# Substitutions in a nanobody designed against a putative zinc ribbon domain-containing protein

The target was a putative zinc ribbon domain-containing protein.

Target sequence, possibly a single domain: MEKTYKNCQSCGMPIKKDPSGGGTNKDGSQNSMYCSYCFVEGEFTSPEIDTAEKMQVFCKVKLKEMGFPGFIAGFFTKGIPKLERWKLK

Starting nanobody, numbered sequentially rather than by an antibody scheme: EVQLVESGGGVVQPGGSLRLSCAASGFTISLELTAWYRQAAGIERELIASINPNGNTAYVDSVKGRFTISRDNSENTMYLQMNSLRAEDTGLYYCARADLLEDFRLYWGQGTLVTVSS

The two are predicted to dock like this:
């Protein structure tokens, strides 16, 4: 049974929001696990963000800049370590 | 073009209720992190409630239990049900879309005024 992902397993964004429908594998085929902003031609686009913690911090900083209180920013980013990219490391 | 249009504000007595609406165009509201902010006179705009694409909601303590954020995906509209209103809830209420992908900015409307007075 093929596993279907509704959210990017790197950053958590809904795949339906991605106009490309997902990222791309090394051979150019569509990747259904990651979004096109995170995964291009078999590689992650921001190699410096290489842990779940770094991804959470990046997202929290952006949310706080928009006025989200820290506990709300934490609430919306707490699921990032559960995404498949970070489990398979 | 991204647009958000707030409506439903008005004058209400303390203890009363209002339902605010936020009509979105140029994006699909159920796929974005969206929120309500309010601004009282002389105070910076503050976030009060938010909802993410999964439907998870978060509130600041001052409104928790009294306000409910929701959305209607078929109408591409977000709502704020405000109950047990108090004088300190008076202010200009904005809905907003938080873009965490392309430009990392807030997009918001012009606001709708809520006045709670006896």
């Amino acid at each position: 049974m093929e596993k279907t992902y509704k959210n990017c397993q790197s950053c958590g964004m809904p795949i339906k929001k991605d106009p490309s429908g997902g990222g791309t594998n090394k051979d150019g085929s569509q990747n259904s696990m990651y979004c096109s902003y995170c995964f291009v031609e078999g590689e992650f686009t921001s190699p410096e963000i290489d842990t779940a913690e770094k991804m959470q911090v990046f997202c929290k900083v952006k949310l706080k800049e928009m006025g989200f209180p820290g506990f709300i920013a934490g609430f919306f980013t707490k699921g990032i370590p559960k995404l498949e990219r970070w489990k398979l490391k | 073009e991204v647009q958000l249009v707030e409506s439903g504000g008005g004058v209400v007595q303390p203890g009363g209720s209002l339902r605010l609406s936020c009509a979105a165009s140029g994006f699909t509201i159920s796929l974005e992190l969206t929120a309500w902010y309010r601004q009282a006179a002389g105070i910076e705009r503050e976030l009060i409630a938010s909802i993410n694409p999964n439907g998870n909601t978060a509130y600041v303590d001052s409104v928790k239990g009294r306000f409910t954020i929701s959305r209607d995906n078929s109408e591409n509209t977000m709502y704020l049900q405000m109950n047990s209103l108090r004088a300190e809830d008076t202010g200009l209420y904005y809905c907003a879309r938080a873009d965490l992908l392309e430009d990392f900015r807030l997009y918001w409307g012009q606001g709708t005024l809520v006045t709670v007075s006896s």

All structures and binding outcomes here are computed predictions, with no affinity measurements behind them.

## 1. Y59F

Y59F, in the nanobody's CDR2, left predicted binding essentially unchanged. Tyrosine and phenylalanine both only grazed target F71 and I72, which suggested that the hydroxyl contributed little at this edge of the interface. Elsewhere, binder A98 lost its contact with target M66 at no evident cost. The starting design remained the reference, the best design so far.

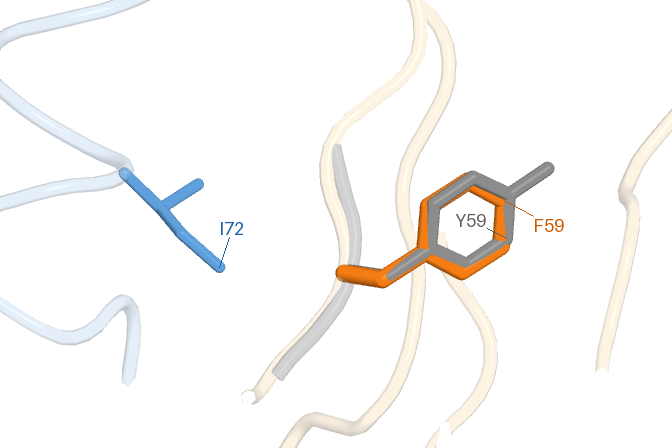
Y59F beside target I72, with the old side chain in gray, the new one in orange and the target in blue. Here and below, any dashes link polar atoms that lie close in one sampled model; a bond that most other predictions lack is treated as absent in the text.

## 2. L33I and F104L

The variant combining L33I in CDR1 with F104L in CDR3 ranked far lower than the reference and was dropped. Binder L33 had rested against target F68 and F76, and binder F104 against target F58 and K62. The new complex could not be modelled reliably. Both substitutions preserved hydrophobicity, so shape or size probably mattered at one or both sites: isoleucine branches closer to the backbone, and leucine lacks the broad face of a ring.

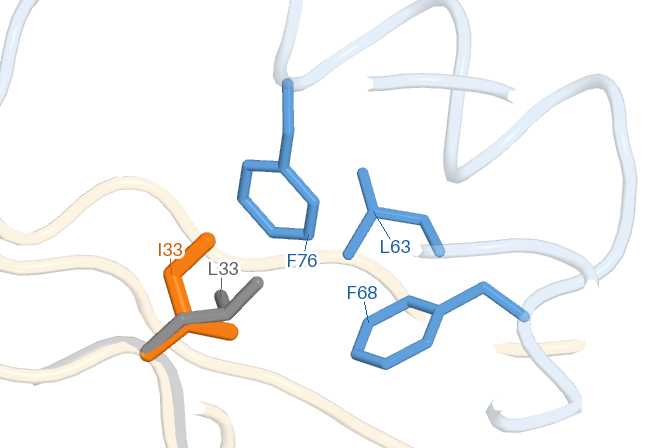
L33I, overlaid on the reference pose, with target L63, F68 and F76.

## 3. E102V

With E102V in CDR3, the design ranked about level with the reference, which was retained. The glutamate had both leaned on target Y37 and formed a hydrogen bond to it, whereas valine kept only the packing. The hydrogen bond appeared to offer little net benefit, perhaps because water could satisfy the same groups.

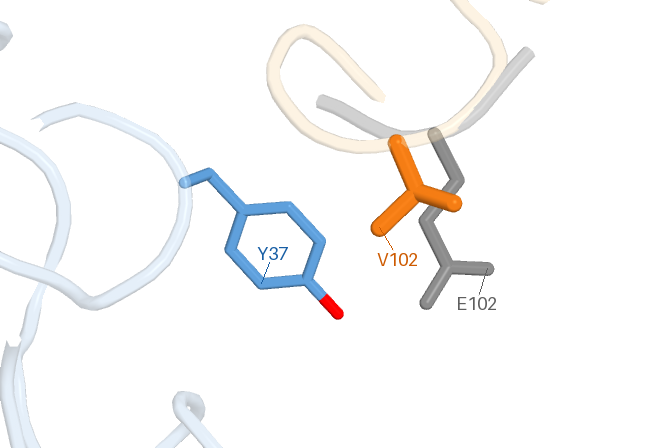
E102V next to target Y37.

## 4. N52F and F104E

Predicted binding was sharply reduced by N52F in CDR2 together with F104E in CDR3, and neither was kept. In the reference, binder N52 lay against target F76, while binder F104 covered target F58 and K62. The variant had no dependable placement. Although glutamate could in principle pair with K62, it would replace an aromatic contact with a charge beside F58. Crowding by the new ring at position 52 was also possible.

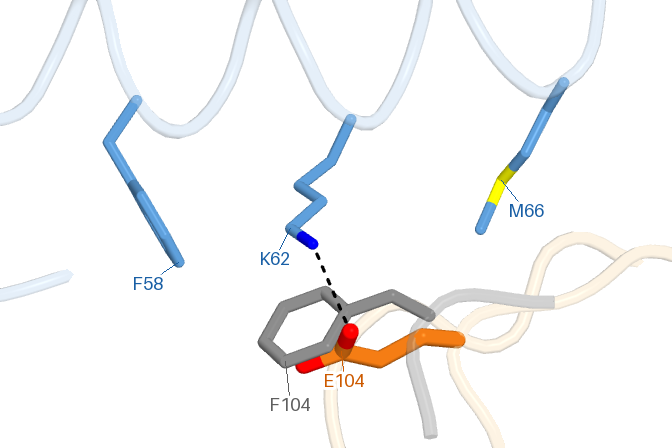
F104E with target F58, K62 and M66.

## 5. E32Q and Y59I

E32Q in CDR1 and Y59I in CDR2 gave a design predicted to bind far worse, so the reference stood. Binder E32 had formed a salt bridge with target K17, which neutral glutamine cannot do. Binder Y59 had made only marginal contact with target F71 and I72, but its ring, preserved in step 1, might have supported the nanobody's own structure. With the new binding geometry uncertain and both changes made together, neither could be singled out.

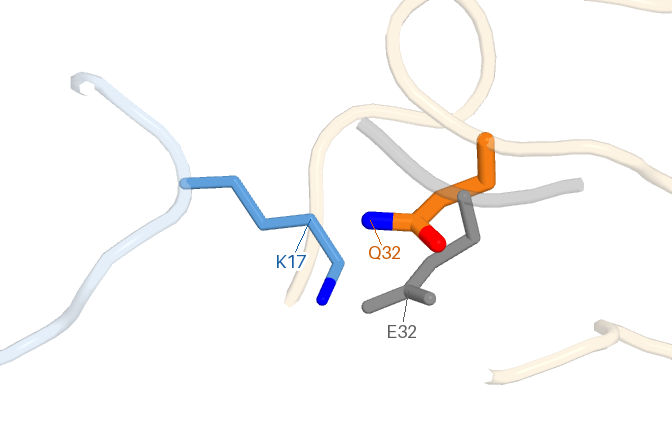
E32Q beside target K17.

## 6. A35Y

On its own, A35Y in CDR1 ranked far lower and was discarded. The alanine had just reached target F68, and no trustworthy arrangement emerged for the tyrosine variant. A likely explanation was that the space around this methyl group could not accommodate a large ring, however light the original contact looked.

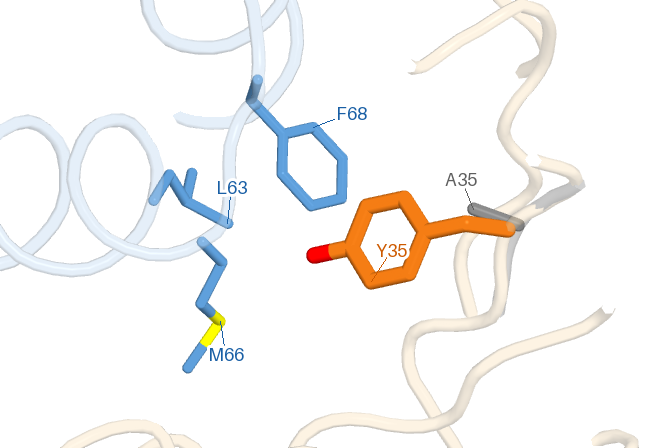
A35Y, superimposed on the reference pose, with target L63, M66 and F68.

## 7. N54D and L101R

The pairing of N54D in CDR2 with L101R in CDR3 was predicted to bind more weakly and was not carried forward. Binder N54 had only brushed target N7, whereas binder L101 had nestled against target M13 and Y37. The variant's contacts could not be assigned with confidence. Arginine may have suited that largely nonpolar site poorly, especially with target K17 nearby, although a cost from the new aspartate could not be excluded.

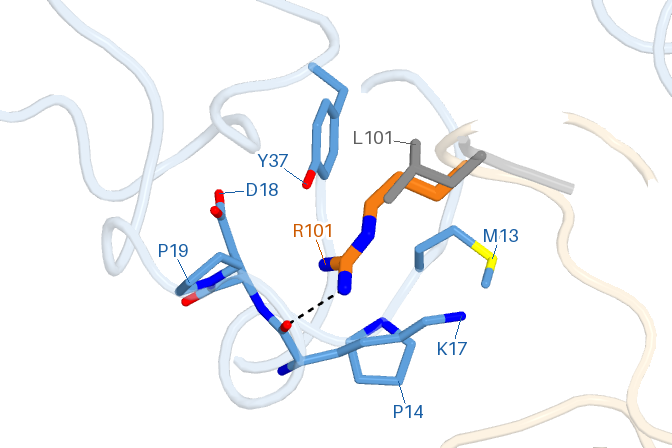
L101R among target M13, P14, K17, D18, P19 and Y37.

## 8. L31Q and L101F

Together, L31Q in CDR1 and L101F in CDR3 were expected to hurt binding severely, and both leucines stayed. Binder L31 had contacted target P14, K16 and K17, and binder L101 had contacted target M13 and Y37. Modelling did not settle on a convincing complex. Glutamine might have matched the proline ring and the lysines' hydrocarbon stems less well, or the rigid phenylalanine might have fitted poorly where leucine had been.

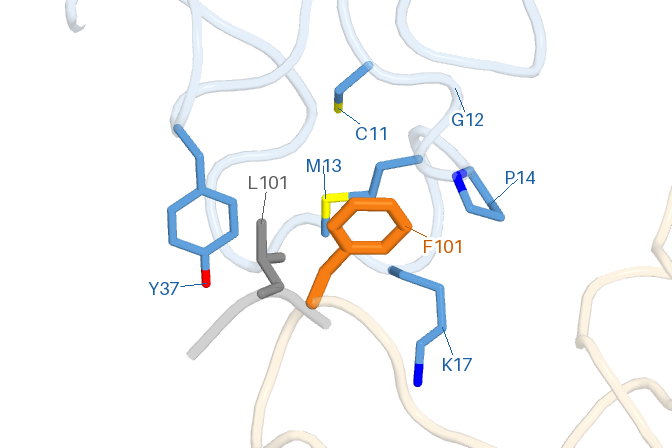
L101F with target C11, G12, M13, P14, K17 and Y37.

## 9. S50R and A98I

A design carrying S50R in CDR2 and A98I in CDR3 ranked far below the reference and was set aside. Both original side chains were small and met hydrophobic target residues, with binder S50 against F76 and binder A98 against M66 and F68. The variant could not be positioned reliably. Either enlargement could have overfilled the interface, and arginine would also have brought a charge up to the aromatic rings.

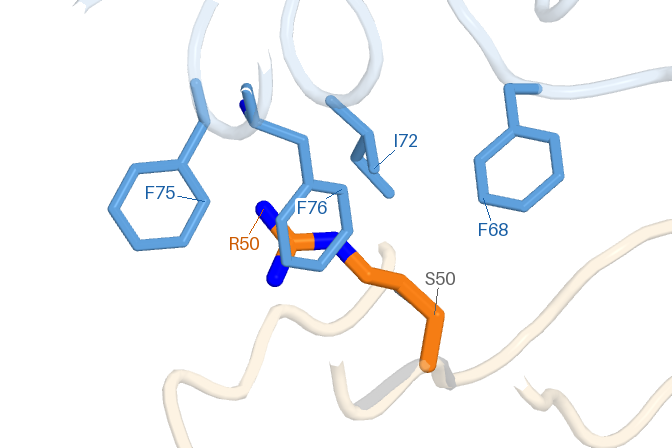
S50R, placed on the reference pose, with target F68, I72, F75 and F76.

## 10. A58W

Predicted binding was reduced by A58W in CDR2, and the substitution was rejected. The alanine's methyl group had fitted against target I72, F75 and F76 on one face of a helix. How the tryptophan variant would sit remained unclear. Its hydrophobic ring suited these neighbours chemically, so excess bulk was the more plausible difficulty.

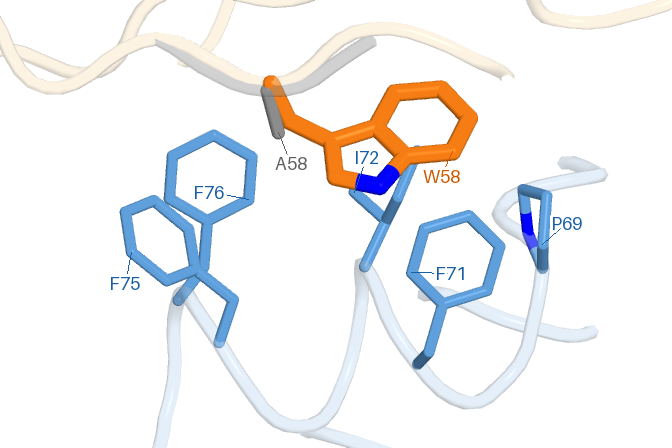
A58W, overlaid on the reference pose, with target P69, F71, I72, F75 and F76.

## 11. P53F

With P53F in CDR2, the nanobody was predicted to bind more tightly, and it became the new reference. Proline had contacted only target P14, while phenylalanine extended along the same loop to cover G12, M13 and P14. Binder L101 also gained a contact with target K17. The loop apparently offered room for a flat ring and additional surface for it to bury.

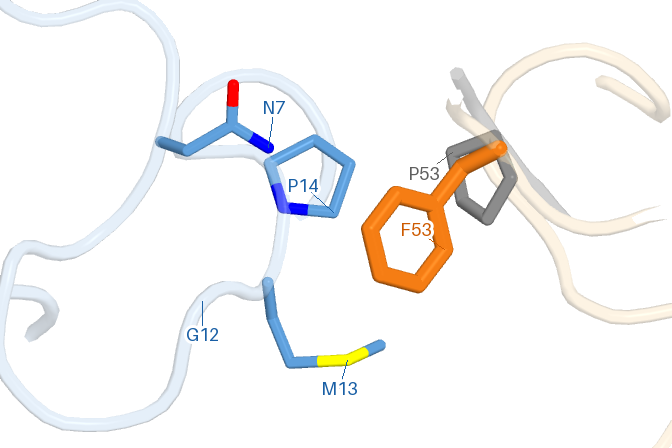
P53F with target N7, G12, M13 and P14.

## 12. T57N

Adding T57N in CDR2 made no appreciable difference to predicted binding, so the P53F design remained the reference. Like threonine, asparagine only skimmed target F75, consistent with a peripheral position. Binder S50 picked up a contact with target F68 without a clear benefit.

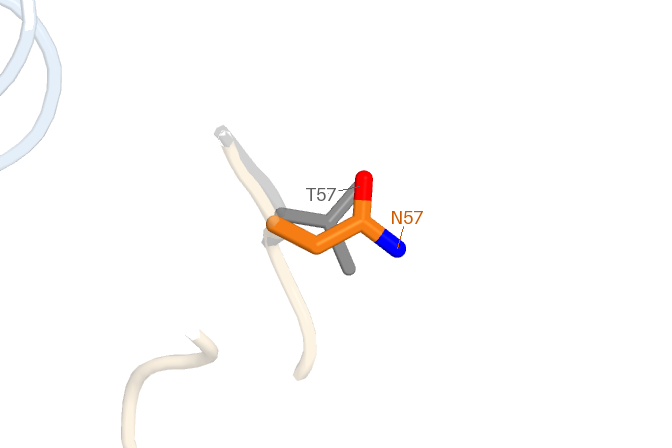
T57N, with no target residue near enough to be drawn.

## 13. N52D

The CDR2 substitution N52D ranked about the same as the reference and was not adopted. Aspartate lay against target F76 just as asparagine had. The two are nearly identical in shape, which probably preserved the fit, and the added charge appeared to be tolerated here.

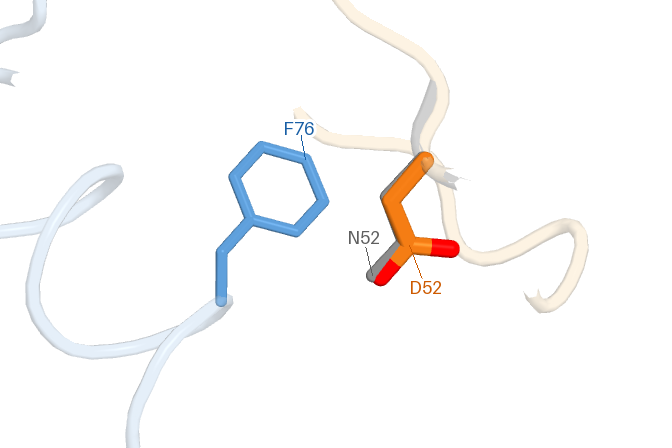
N52D next to target F76.

## 14. L100N

L100N in CDR3 was expected to hurt binding, and leucine was retained. It had made hydrophobic contacts with L63 and M66 on a target helix. Asparagine gave these up and formed a hydrogen bond to target K17, while binder F104 gained a contact with target M66. The new interactions apparently did not make up for removing a nonpolar side chain from this patch.

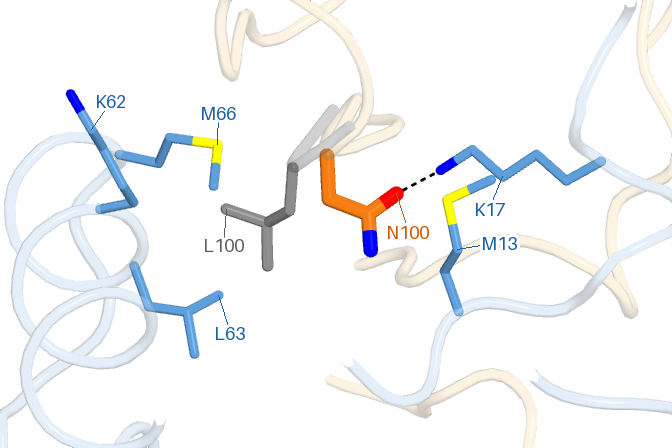
L100N among target M13, K17, K62, L63 and M66.

## 15. E32D and F104D

Predicted binding was greatly reduced when E32D in CDR1 accompanied F104D in CDR3, and the pair was dropped. The modelled complex was too uncertain to show new contacts. At binder position 32, aspartate kept the charge but may have been too short for the salt bridge to target K17. At position 104, it removed the ring that had met target F58 and K62. As in steps 2 and 4, loss of F104 coincided with a large decline, but a second substitution prevented firm attribution.

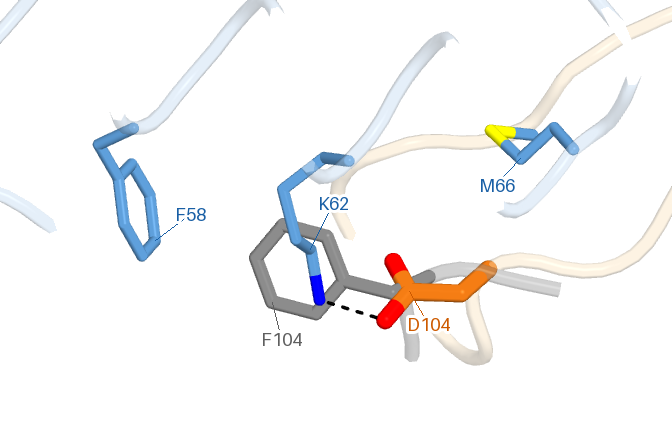
F104D with target F58, K62 and M66.

## 16. A35E

The A35E variant, altered in CDR1, was predicted to bind far more weakly and was discarded. Alanine had sat at the fringe of target F68, and the variant yielded no credible binding geometry. Burying a charge may have added a penalty, but the similar result with tyrosine pointed to limited space as the shared cause.

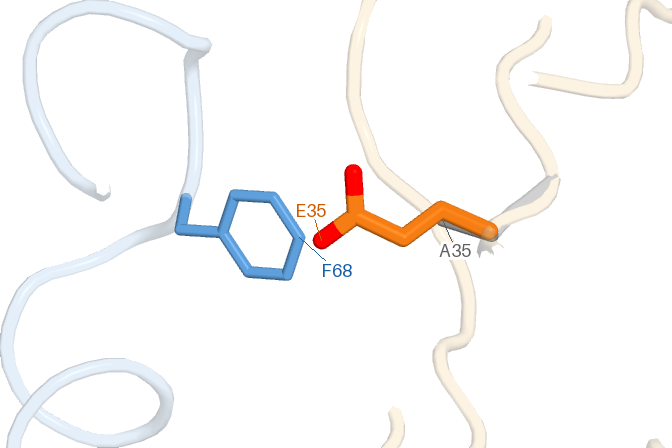
A35E, superimposed on the reference pose, with target F68.

## 17. A58E

A58E in CDR2 ranked lower, leaving the reference in place. Glutamate contacted the same target residues as alanine, I72, F75 and F76, so lost contacts did not explain the result. The cost may have come from stripping water from a carboxylate beside these hydrophobic side chains.

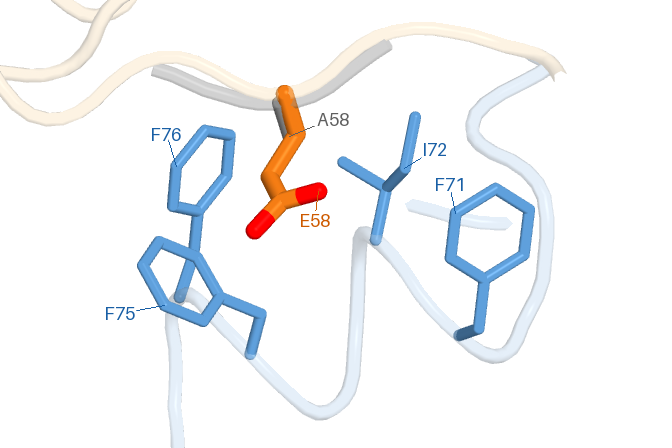
A58E with target F71, I72, F75 and F76.

## 18. A58S

At the same position, A58S was also predicted to bind worse and was not kept. Serine maintained contact with target I72 and F75 but lost F76. Since it is close to alanine in size, its polarity was the likely drawback. Taken with the tryptophan and glutamate variants, this suggested a site suited to a side chain both small and nonpolar.

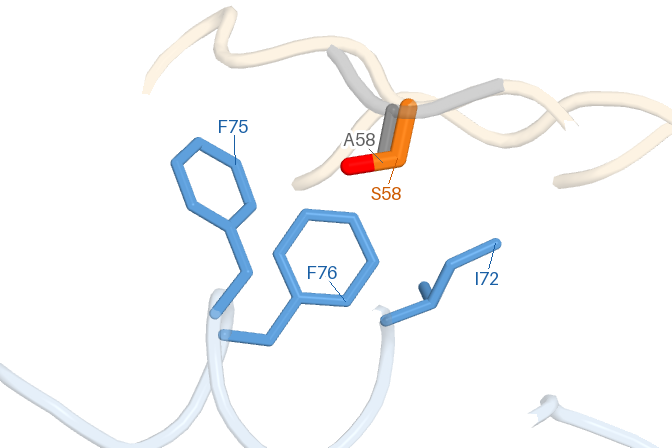
A58S beside target I72, F75 and F76.

## 19. T57N and L100Y

Predicted binding was greatly improved by T57N in CDR2 combined with L100Y in CDR3, and both entered the reference. Binder position 57 still made only glancing contact with target F75. At position 100, leucine had met target L63 and M66, whereas tyrosine met C59 and L63. Because T57N alone had been neutral on the same reference, the gain most likely came from L100Y, whose larger ring may have fitted this helical surface more fully.

Contacts also shifted elsewhere. Binder S50 gained target F68, as in step 12, while binder L101 gained target C11 and binder E102 gained target K17. Binder L31, F53 and A98 lost their contacts with target P14, M13 and M66, respectively. Some of the benefit may therefore have come from a broader resettling of the interface.

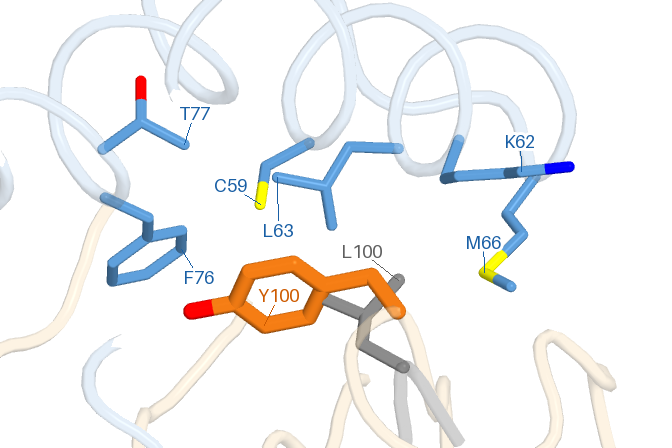
L100Y among target C59, K62, L63, M66, F76 and T77.

## Final design

The best design overall carried P53F, T57N and L100Y. It ranked far higher than the starting nanobody, and its interface was predicted with moderate confidence.

Final sequence: EVQLVESGGGVVQPGGSLRLSCAASGFTISLELTAWYRQAAGIERELIASINFNGNNAYVDSVKGRFTISRDNSENTMYLQMNSLRAEDTGLYYCARADYLEDFRLYWGQGTLVTVSS

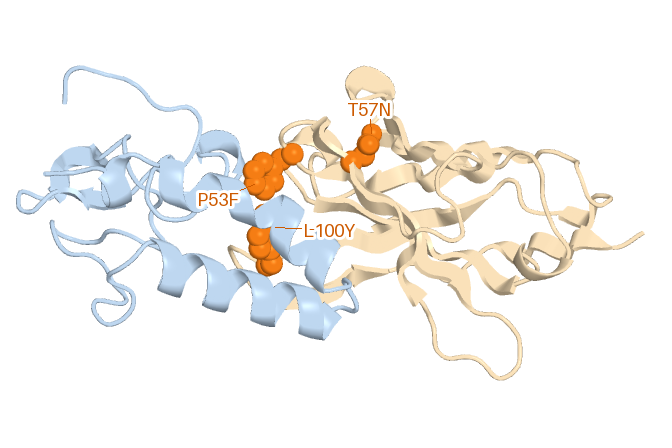
The whole final complex, with the target in pale blue, the binder in pale orange and the side chains introduced by P53F, T57N and L100Y as orange spheres.

## What the predictions favored for this target

The predictions favored a close, largely nonpolar fit to the target surface between F58 and F76. Binder L33, L47, S50, N52, N56, A58 and A98 together covered target F68, I72, F75 and F76. Binder Y100, F104 and L106 lined the helix from target F58 to M66, and the binder's framework Y37 formed a hydrogen bond to the M66 backbone. A second region, comprising target C11 to K17 and target Y37, was engaged by binder L31, F53, L101 and E102. In the final model, acidic binder residues E32, D99 and E102 formed salt bridges with target K17.

Aromatic side chains were favored where there appeared to be room: phenylalanine at binder position 53 and tyrosine at 100. Alanine was preferred to every alternative tried at 35 and 58. Keeping F104 looked prudent, as did keeping L31, E32, L33, S50, A98 and L101, although these were changed only in pairs. Y59F, E102V, T57N and N52D were each tolerated in the designs where they were tested.

The changes to avoid, on these predictions, were large side chains at binder position 35, bulk or polarity at 58, and a small polar residue at 100, even one that gained a hydrogen bond.